# Side-chain changes in a minibinder for a Paenibacillaceae HTH domain-containing protein

The target was an HTH domain-containing protein from Paenibacillaceae.

Target sequence: MALLHRIQWIDERIRASRFPNINQIVEQFEISRRQALRDIEYLRDSLGAPLDYCAKSKGYYYTDRSFAVPSQFMTDNQKELLSALASHYEALSLNDRCQPFASDTFGKLAALLTRLSGQSAVELHKNDILRDGVVPFHAILQMESARLPRRAVPVPASLQPFYRGKNEQQYDIFEFYDSYEFIPALLASGLSCKVIHPKWLKHKLLQHLEQMREINLG

Starting binder: DNKKEALEHIKEMEKLVKKYPDKQKEKVMKYLEMKRDEVEDAEELSEEELVEIRHSILIYMIEMALQ

Computed backbone of the complex, before any changes:
Amino acid sequence: MALLHRIQWIDERIRASRFPNINQIVEQFEISRRQALRDIEYLRDSLGAPLDYCAKSKGYYYTDRSFAVPSQFMTDNQKELLSALASHYEALSLNDRCQPFASDTFGKLAALLTRLSGQSAVELHKNDILRDGVVPFHAILQMESARLPRRAVPVPASLQPFYRGKNEQQYDIFEFYDSYEFIPALLASGLSCKVIHPKWLKHKLLQHLEQMREINLG
Amino acid sequence: DNKKEALEHIKEMEKLVKKYPDKQKEKVMKYLEMKRDEVEDAEELSEEELVEIRHSILIYMIEMALQ
Repeated sequence: MALLHRIQWIDERIRASRFPNINQIVEQFEISRRQALRDIEYLRDSLGAPLDYCAKSKGYYYTDRSFAVPSQFMTDNQKELLSALASHYEALSLNDRCQPFASDTFGKLAALLTRLSGQSAVELHKNDILRDGVVPFHAILQMESARLPRRAVPVPASLQPFYRGKNEQQYDIFEFYDSYEFIPALLASGLSCKVIHPKWLKHKLLQHLEQMREINLG
Repeated sequence: DNKKEALEHIKEMEKLVKKYPDKQKEKVMKYLEMKRDEVEDAEELSEEELVEIRHSILIYMIEMALQ
């Protein structure tokens, strides 16, 4: 109960602009000054809190007002899961048969997982993990319209979460991490489009459509 | 054979499912079964499709592990 409860109390008072100091921590929790200093060190060094000391207020504050101590801490089981996944994908990244781009991607993912498994607390969102060095797949599509020039054809709402802009050739660029999420969004768009890149996505889309065709003809 | 490698990968990931809490365990098993069906239904897999499958599985399993 001791450390995490104290850390959360300190974080709450800092975020409330109360400028807690060592004496207040000592009095609140009836701990030694040495332990209170270790709590501050843990908050700064282990949790990455952007701490500084305000001489006017005689207490601590965050230099980044958006920082907060995460409300969720990883269990030992969660850490073990991340470590097991990291080990498996590190082995894949080192496989002699692995393509160079796959080796780099899996190596970065394994390194991310190793870092996360070593943390005491994680407030993770899928997008935050994906920004930290996970390389998404990219699709380049050509949107079709009989009435509008290609550059004026709007991106449908179902595809907006994946959309990243246009390239120099005025094709639309999309990012995704699972084709099982992207292909249904593409079909739900109700648009006529051409997959320019990658070829494997085009192949997967056409295979889906051919399977649907065969089922409905038979 | 990329289909064999994908199926073997899915089998290895299934060994980790028992480490998940009961609620997430069911979701992860359903996801892996969906991926197995995708691999089995394909006539062939390219190297890029194999990478996409392994990558997609990892991302899903991380998200479920952290819930």

Every structure and outcome described here was predicted by computation, and none was measured.

## Binder helices 3 and 1, facing target Asp178 and His88

The first variant, p.Glu52Ser, ranked about level with the starting binder, which remained the reference. In helix 3, binder Glu52 had rested against target Phe137 and Trp200, hydrogen-bonded to Ser179 and formed a salt bridge with Lys204. Serine kept only the Phe137 contact. It also removed a negative charge near target Asp178, which may have offset the losses.

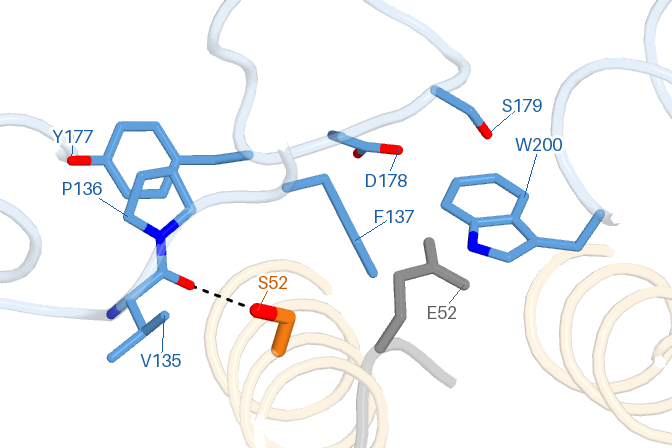
The p.Glu52Ser site near target Phe137, Ser179 and Trp200, with the old side chain gray, the new one orange and target residues blue. Only one of the repeated predictions is pictured each time, with dashes for its possible hydrogen bonds; the discussion ignores those that don't recur across predictions.

One turn along the helix, p.Ser56Asp ranked worse. Binder Ser56 had sat against target Asp178, and with aspartate there the model could not place the binder reliably. Repulsion between the carboxylates was one possible cause, and the extra bulk was another.

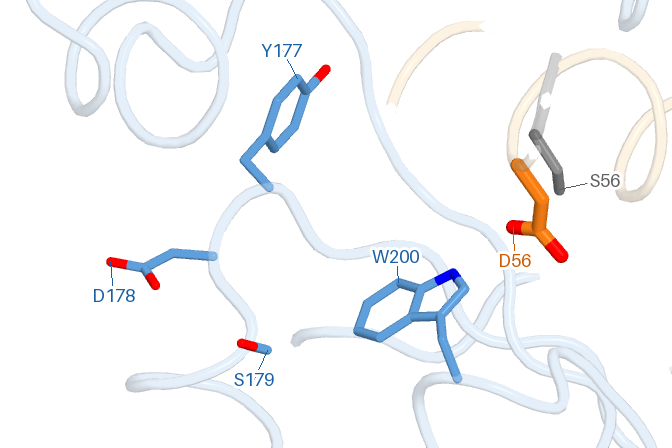
Substitution p.Ser56Asp beside target Tyr177, Asp178 and Ser179.

In helix 1, p.His9Phe/p.Tyr20Phe was predicted to be tolerated, with no clear gain, and was not retained. Binder His9 had touched and hydrogen-bonded to target Tyr89, whereas Phe9 leaned on target His88. Binder Phe20 met target Leu81 just as the tyrosine had, suggesting that its hydroxyl was dispensable. Target Tyr89 found a new hydrogen-bond partner in binder His55, perhaps compensating for the old one.

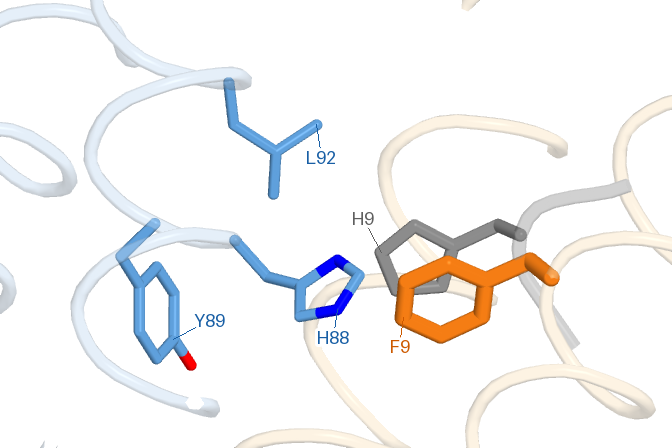
Substitution p.His9Phe with target His88, Tyr89 and Leu92.

The variant p.Ser56Lys underperformed in silico. Lysine might in principle have paired with target Asp178, the serine's neighbor, but no dependable complex emerged. Since both charges fared poorly, limited room seemed a better explanation than electrostatics alone.

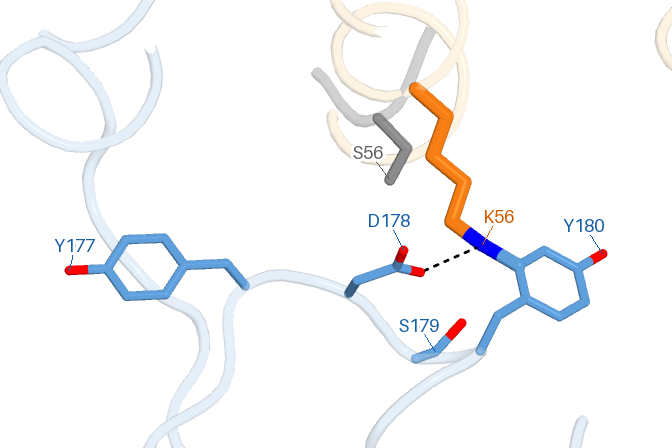
Substitution p.Ser56Lys next to target Asp178 and Tyr180.

With p.Glu48Ile/p.Glu52Val, the modelled interaction got far weaker. Both binder glutamates had lain against target Trp200, and the variant had no well-defined binding mode. Hydrophobic residues can suit a tryptophan, but valine could not reproduce the polar bonds from binder Glu52 to target Ser179 and Lys204. Neither substitution was tested alone, so their shares of the damage were unknown.

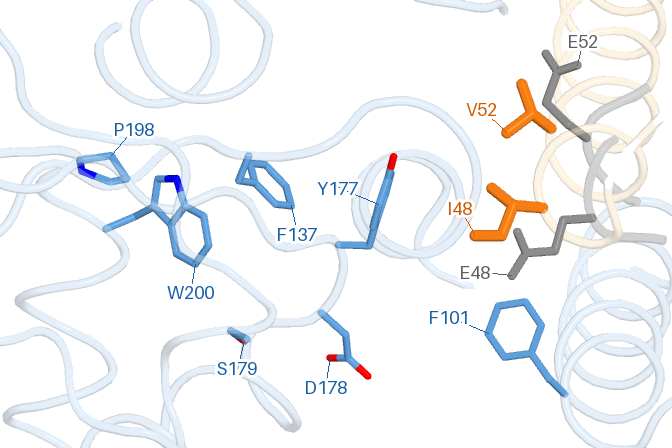
The pair p.Glu48Ile/p.Glu52Val near target Phe137, Ser179 and Trp200.

Back in helix 1, p.Leu16Ala was predicted to be severely damaging. Binder Leu16 had covered Ala84 and Leu85, a nonpolar patch on a target helix. Alanine's methyl group was probably too short to fill that space, and the model no longer settled on a placement for the binder.

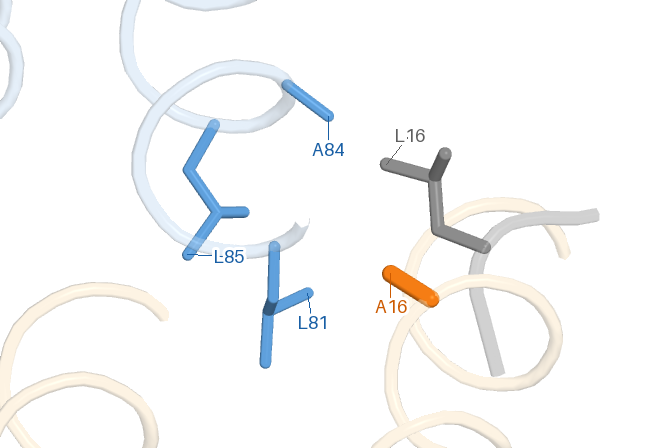
Substitution p.Leu16Ala opposite target Leu81, Ala84 and Leu85.

## The aromatic surface around target Phe106, Phe137 and Trp200

The variant p.Glu49Tyr/p.His55Met ranked better and became the reference. Binder Tyr49 kept the glutamate's contact with target Trp200 and also reached Lys204. Binder His55 had sat among target Leu109, Val134, Phe137 and Tyr177, while Met55 lay against Phe106, Val134 and Phe137. Flexible, nonpolar methionine plausibly suited that greasy pocket better than a polar imidazole, and tyrosine offered a broad packing surface. In binder helix 2, Lys35 and Glu38 also gained contacts with target Tyr180. Either substitution, or both, could have driven the improvement.

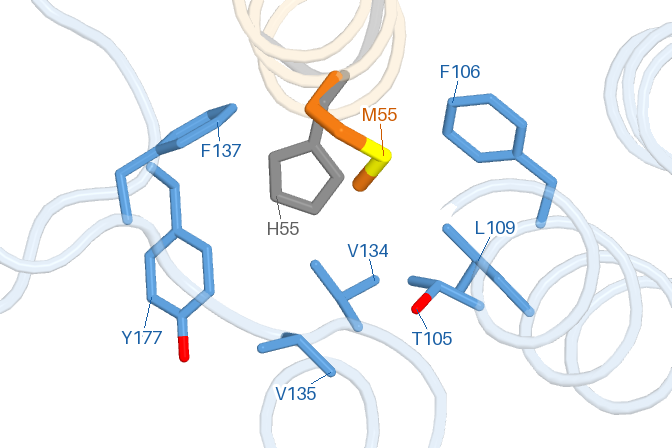
Substitution p.His55Met among target Phe106, Leu109, Val134, Phe137 and Tyr177.

Against this new reference, p.Met13Leu/p.Arg54Met was less likely to bind, by the model. Binder Met13 had spanned target His88 and Tyr89, but leucine reached only His88. Binder Met54 preserved the arginine's backbone hydrogen bond with target Tyr89 and its contact with Phe106, while trading packing against Leu92 for Tyr89. Binder His9 also lost its hold on target Tyr89, so the pair may have disturbed the fit around that ring.

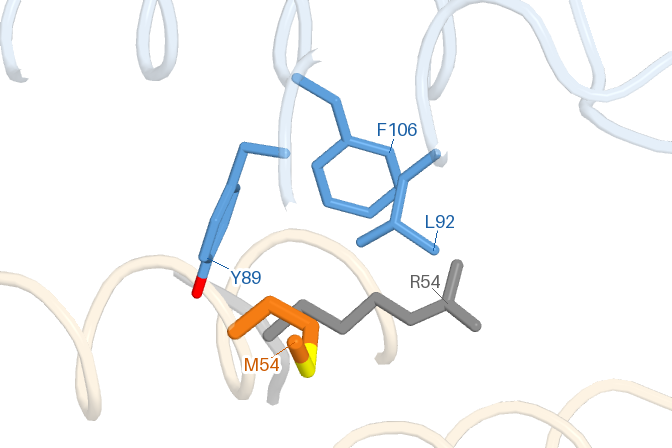
Substitution p.Arg54Met with target Tyr89, Leu92 and Phe106.

Next, p.Tyr20Trp/p.Arg54Val ranked far worse. Binder Tyr20 had touched target Leu81, and binder Arg54 had stretched along target Leu92 and Phe106. The new complex was too uncertain to interpret. Tryptophan may have been too bulky, or valine too short and too poor a helix former, but the two effects could not be separated.

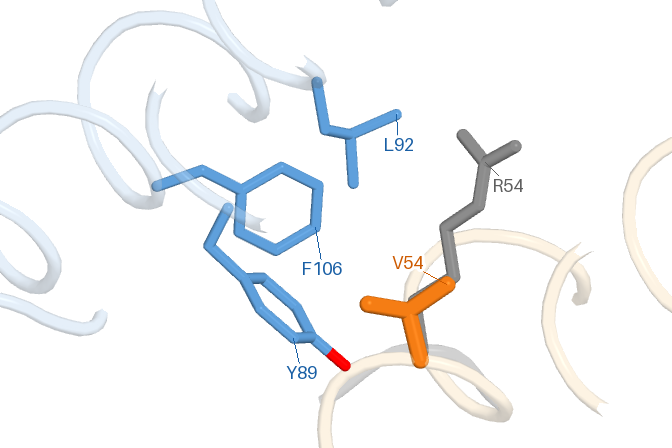
Substitution p.Arg54Val, overlaid on the reference pose, near target Tyr89, Leu92 and Phe106.

Tried again, now alongside binder Tyr49 and Met55, p.Glu52Ser underperformed by a wide margin in silico. Binder Glu52 had packed against target Phe137 and Trp200 and hydrogen-bonded to Ser179, whereas serine bonded only to the backbone of target Tyr177. Binder Lys35 and Glu38 also gave up their recently gained contacts with target Tyr180. A substitution that had been neutral in one background was thus costly in another, possibly because the revised interface relied more on Glu52 to position it.

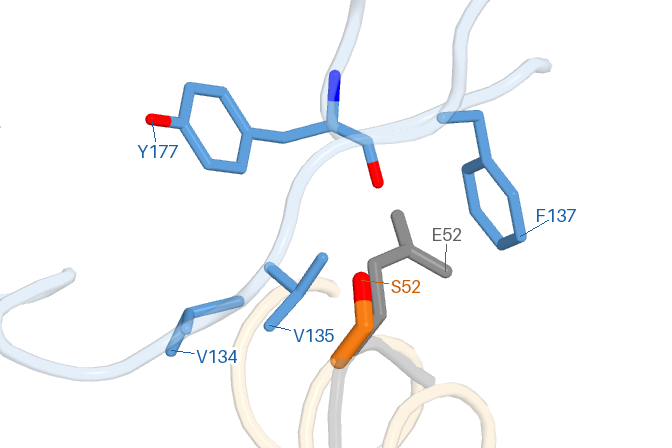
Substitution p.Glu52Ser near target Phe137 and Tyr177, with the reference binder overlaid on the variant's pose.

The substitution p.Ser56Thr made the modelled interaction much weaker. Binder Ser56 only grazed target Asp178 in the reference, yet an added methyl group left no convincing docked arrangement. Together with the aspartate and lysine results, this suggested a site with little space to spare, although threonine's branching could also have strained the helix.

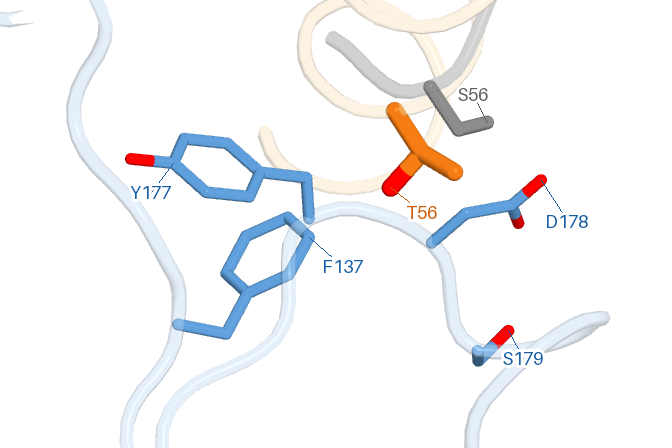
Substitution p.Ser56Thr beside target Phe137, Tyr177 and Asp178.

The pair p.Glu52Ser/p.Met55Glu was predicted to be highly damaging. No trustworthy complex remained to inspect. Serine could hardly replace the reach of binder Glu52 toward target Ser179 and Trp200, and Glu55 put a charge where methionine had met target Phe106, Val134 and Phe137. Burying a carboxylate is usually costly, but p.Glu52Ser alone had already ranked far worse, so the cost of Glu55 was not established.

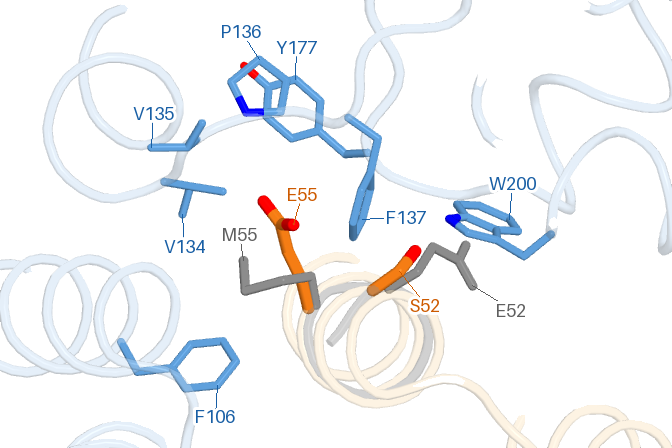
The pair p.Glu52Ser/p.Met55Glu, overlaid on the reference pose, with target Phe106, Val134, Phe137 and Trp200.

## The end of binder helix 3 and the target helix bearing Leu81

Near the binder's C-terminus, p.Glu63Lys outperformed the reference in silico and was carried forward. Binder Glu63 had paired with target Lys126 in the starting complex but had no consistent partner in the current reference. Lysine formed a salt bridge with target Glu181, so the charge reversal probably helped by putting an idle side chain to use. Elsewhere, binder Met55 gained a contact with target Tyr177, and binder Glu48 lost a hydrogen bond to target Trp200.

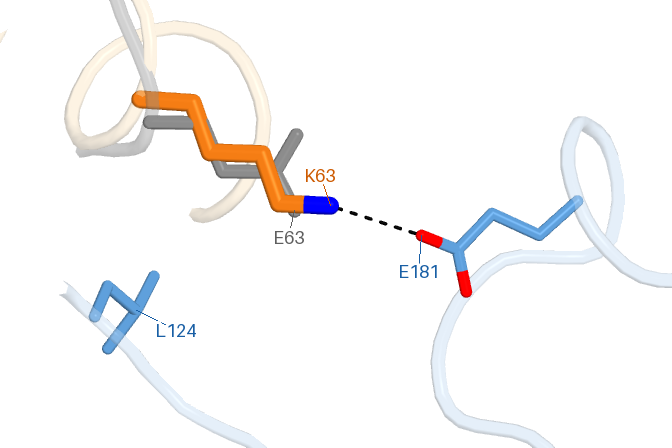
Substitution p.Glu63Lys with target Leu124 and Glu181.

By the model, p.His9Phe/p.Leu16Val was far less likely to bind. Binder Phe9 lay against target Tyr89 and Leu92 but lacked the histidine's hydrogen bonds to His88 and Tyr89. Binder Val16 still touched target Ala84 and Leu85 and added His88, while the bridge from binder Lys63 to target Glu181 disappeared. The earlier tolerance of Phe9 and the damage from Ala16 cast suspicion on shortening Leu16. Those variants had different backgrounds, however, so this remained an inference.

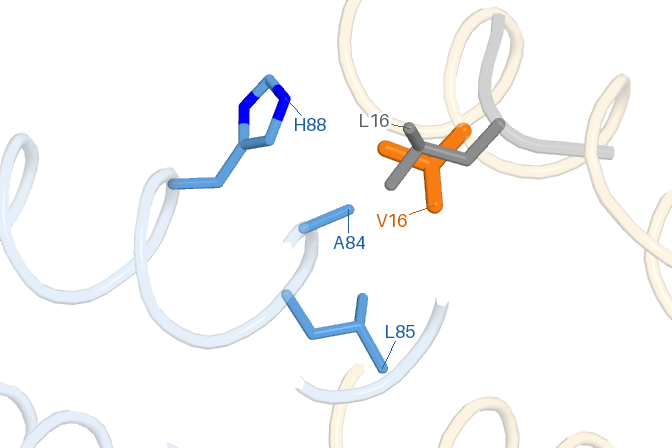
Substitution p.Leu16Val facing target Ala84, Leu85 and His88.

The variant p.Pro21Met/p.Ile62Leu was predicted to be advantageous, and both substitutions were kept. Binder Pro21, in the loop after helix 1, had made no lasting contact, whereas methionine reached target Leu81. At binder position 62, leucine retained target Leu113 and exchanged Leu82 for Leu124. Binder Met13 also gained target Leu85, and binder Tyr20 gained target Asn77 and Glu80, although binder Lys19 and Ala65 no longer touched target Leu81. Better coverage of nonpolar surface was a plausible reason, with neither substitution isolated as the cause.

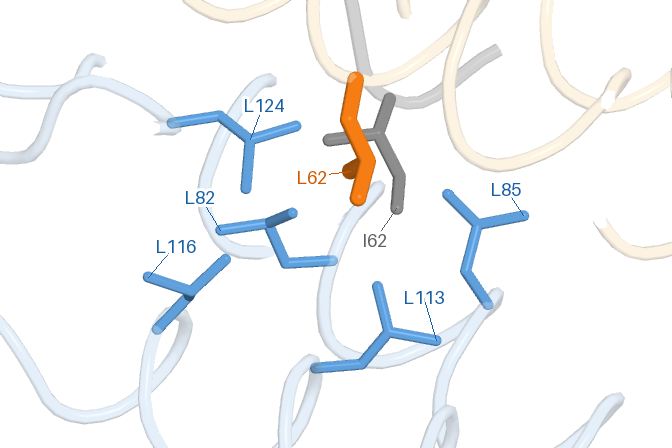
Substitution p.Ile62Leu among target Leu82, Leu113 and Leu124.

## The whole interface

The best design carried p.Pro21Met/p.Glu49Tyr/p.His55Met/p.Ile62Leu/p.Glu63Lys. It ranked far better than the starting binder, and its interface was predicted with confidence.

Final binder: DNKKEALEHIKEMEKLVKKYMDKQKEKVMKYLEMKRDEVEDAEELSEEYLVEIRMSILIYMLKMALQ

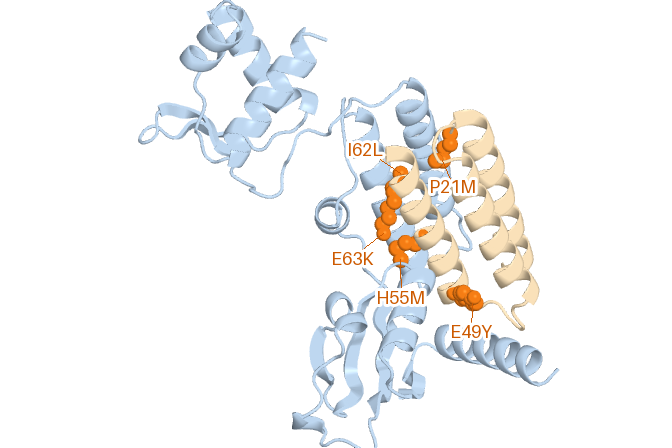
The final complex, with the target pale blue, the binder pale orange and side chains that differ from the start as orange spheres.

The predictions favored a binder that covered this target's hydrophobic surface with sufficiently long nonpolar side chains. Binder Leu16 on target Ala84 and Leu85 was the clearest case. Binder Met55 against target Leu109, Phe137 and Tyr177 was favored jointly with binder Tyr49 on target Trp200, as were binder Met21 and Leu62 against target leucines. Binder Val51 and Leu58 also lay in this core but were never varied.

Around the core, the model preferred specific polar residues on the binder: glutamate at 52 to hydrogen-bond with target Ser179, a small serine at 56 beside target Asp178, and lysine at 63 to pair with target Glu181. It disfavored shortening binder Leu16, enlarging Ser56 with or without a charge, and trimming Glu52 once Tyr49 and Met55 were present. Replacing binder Arg54 or placing an acid at 55 also looked risky, though that evidence came only from paired substitutions.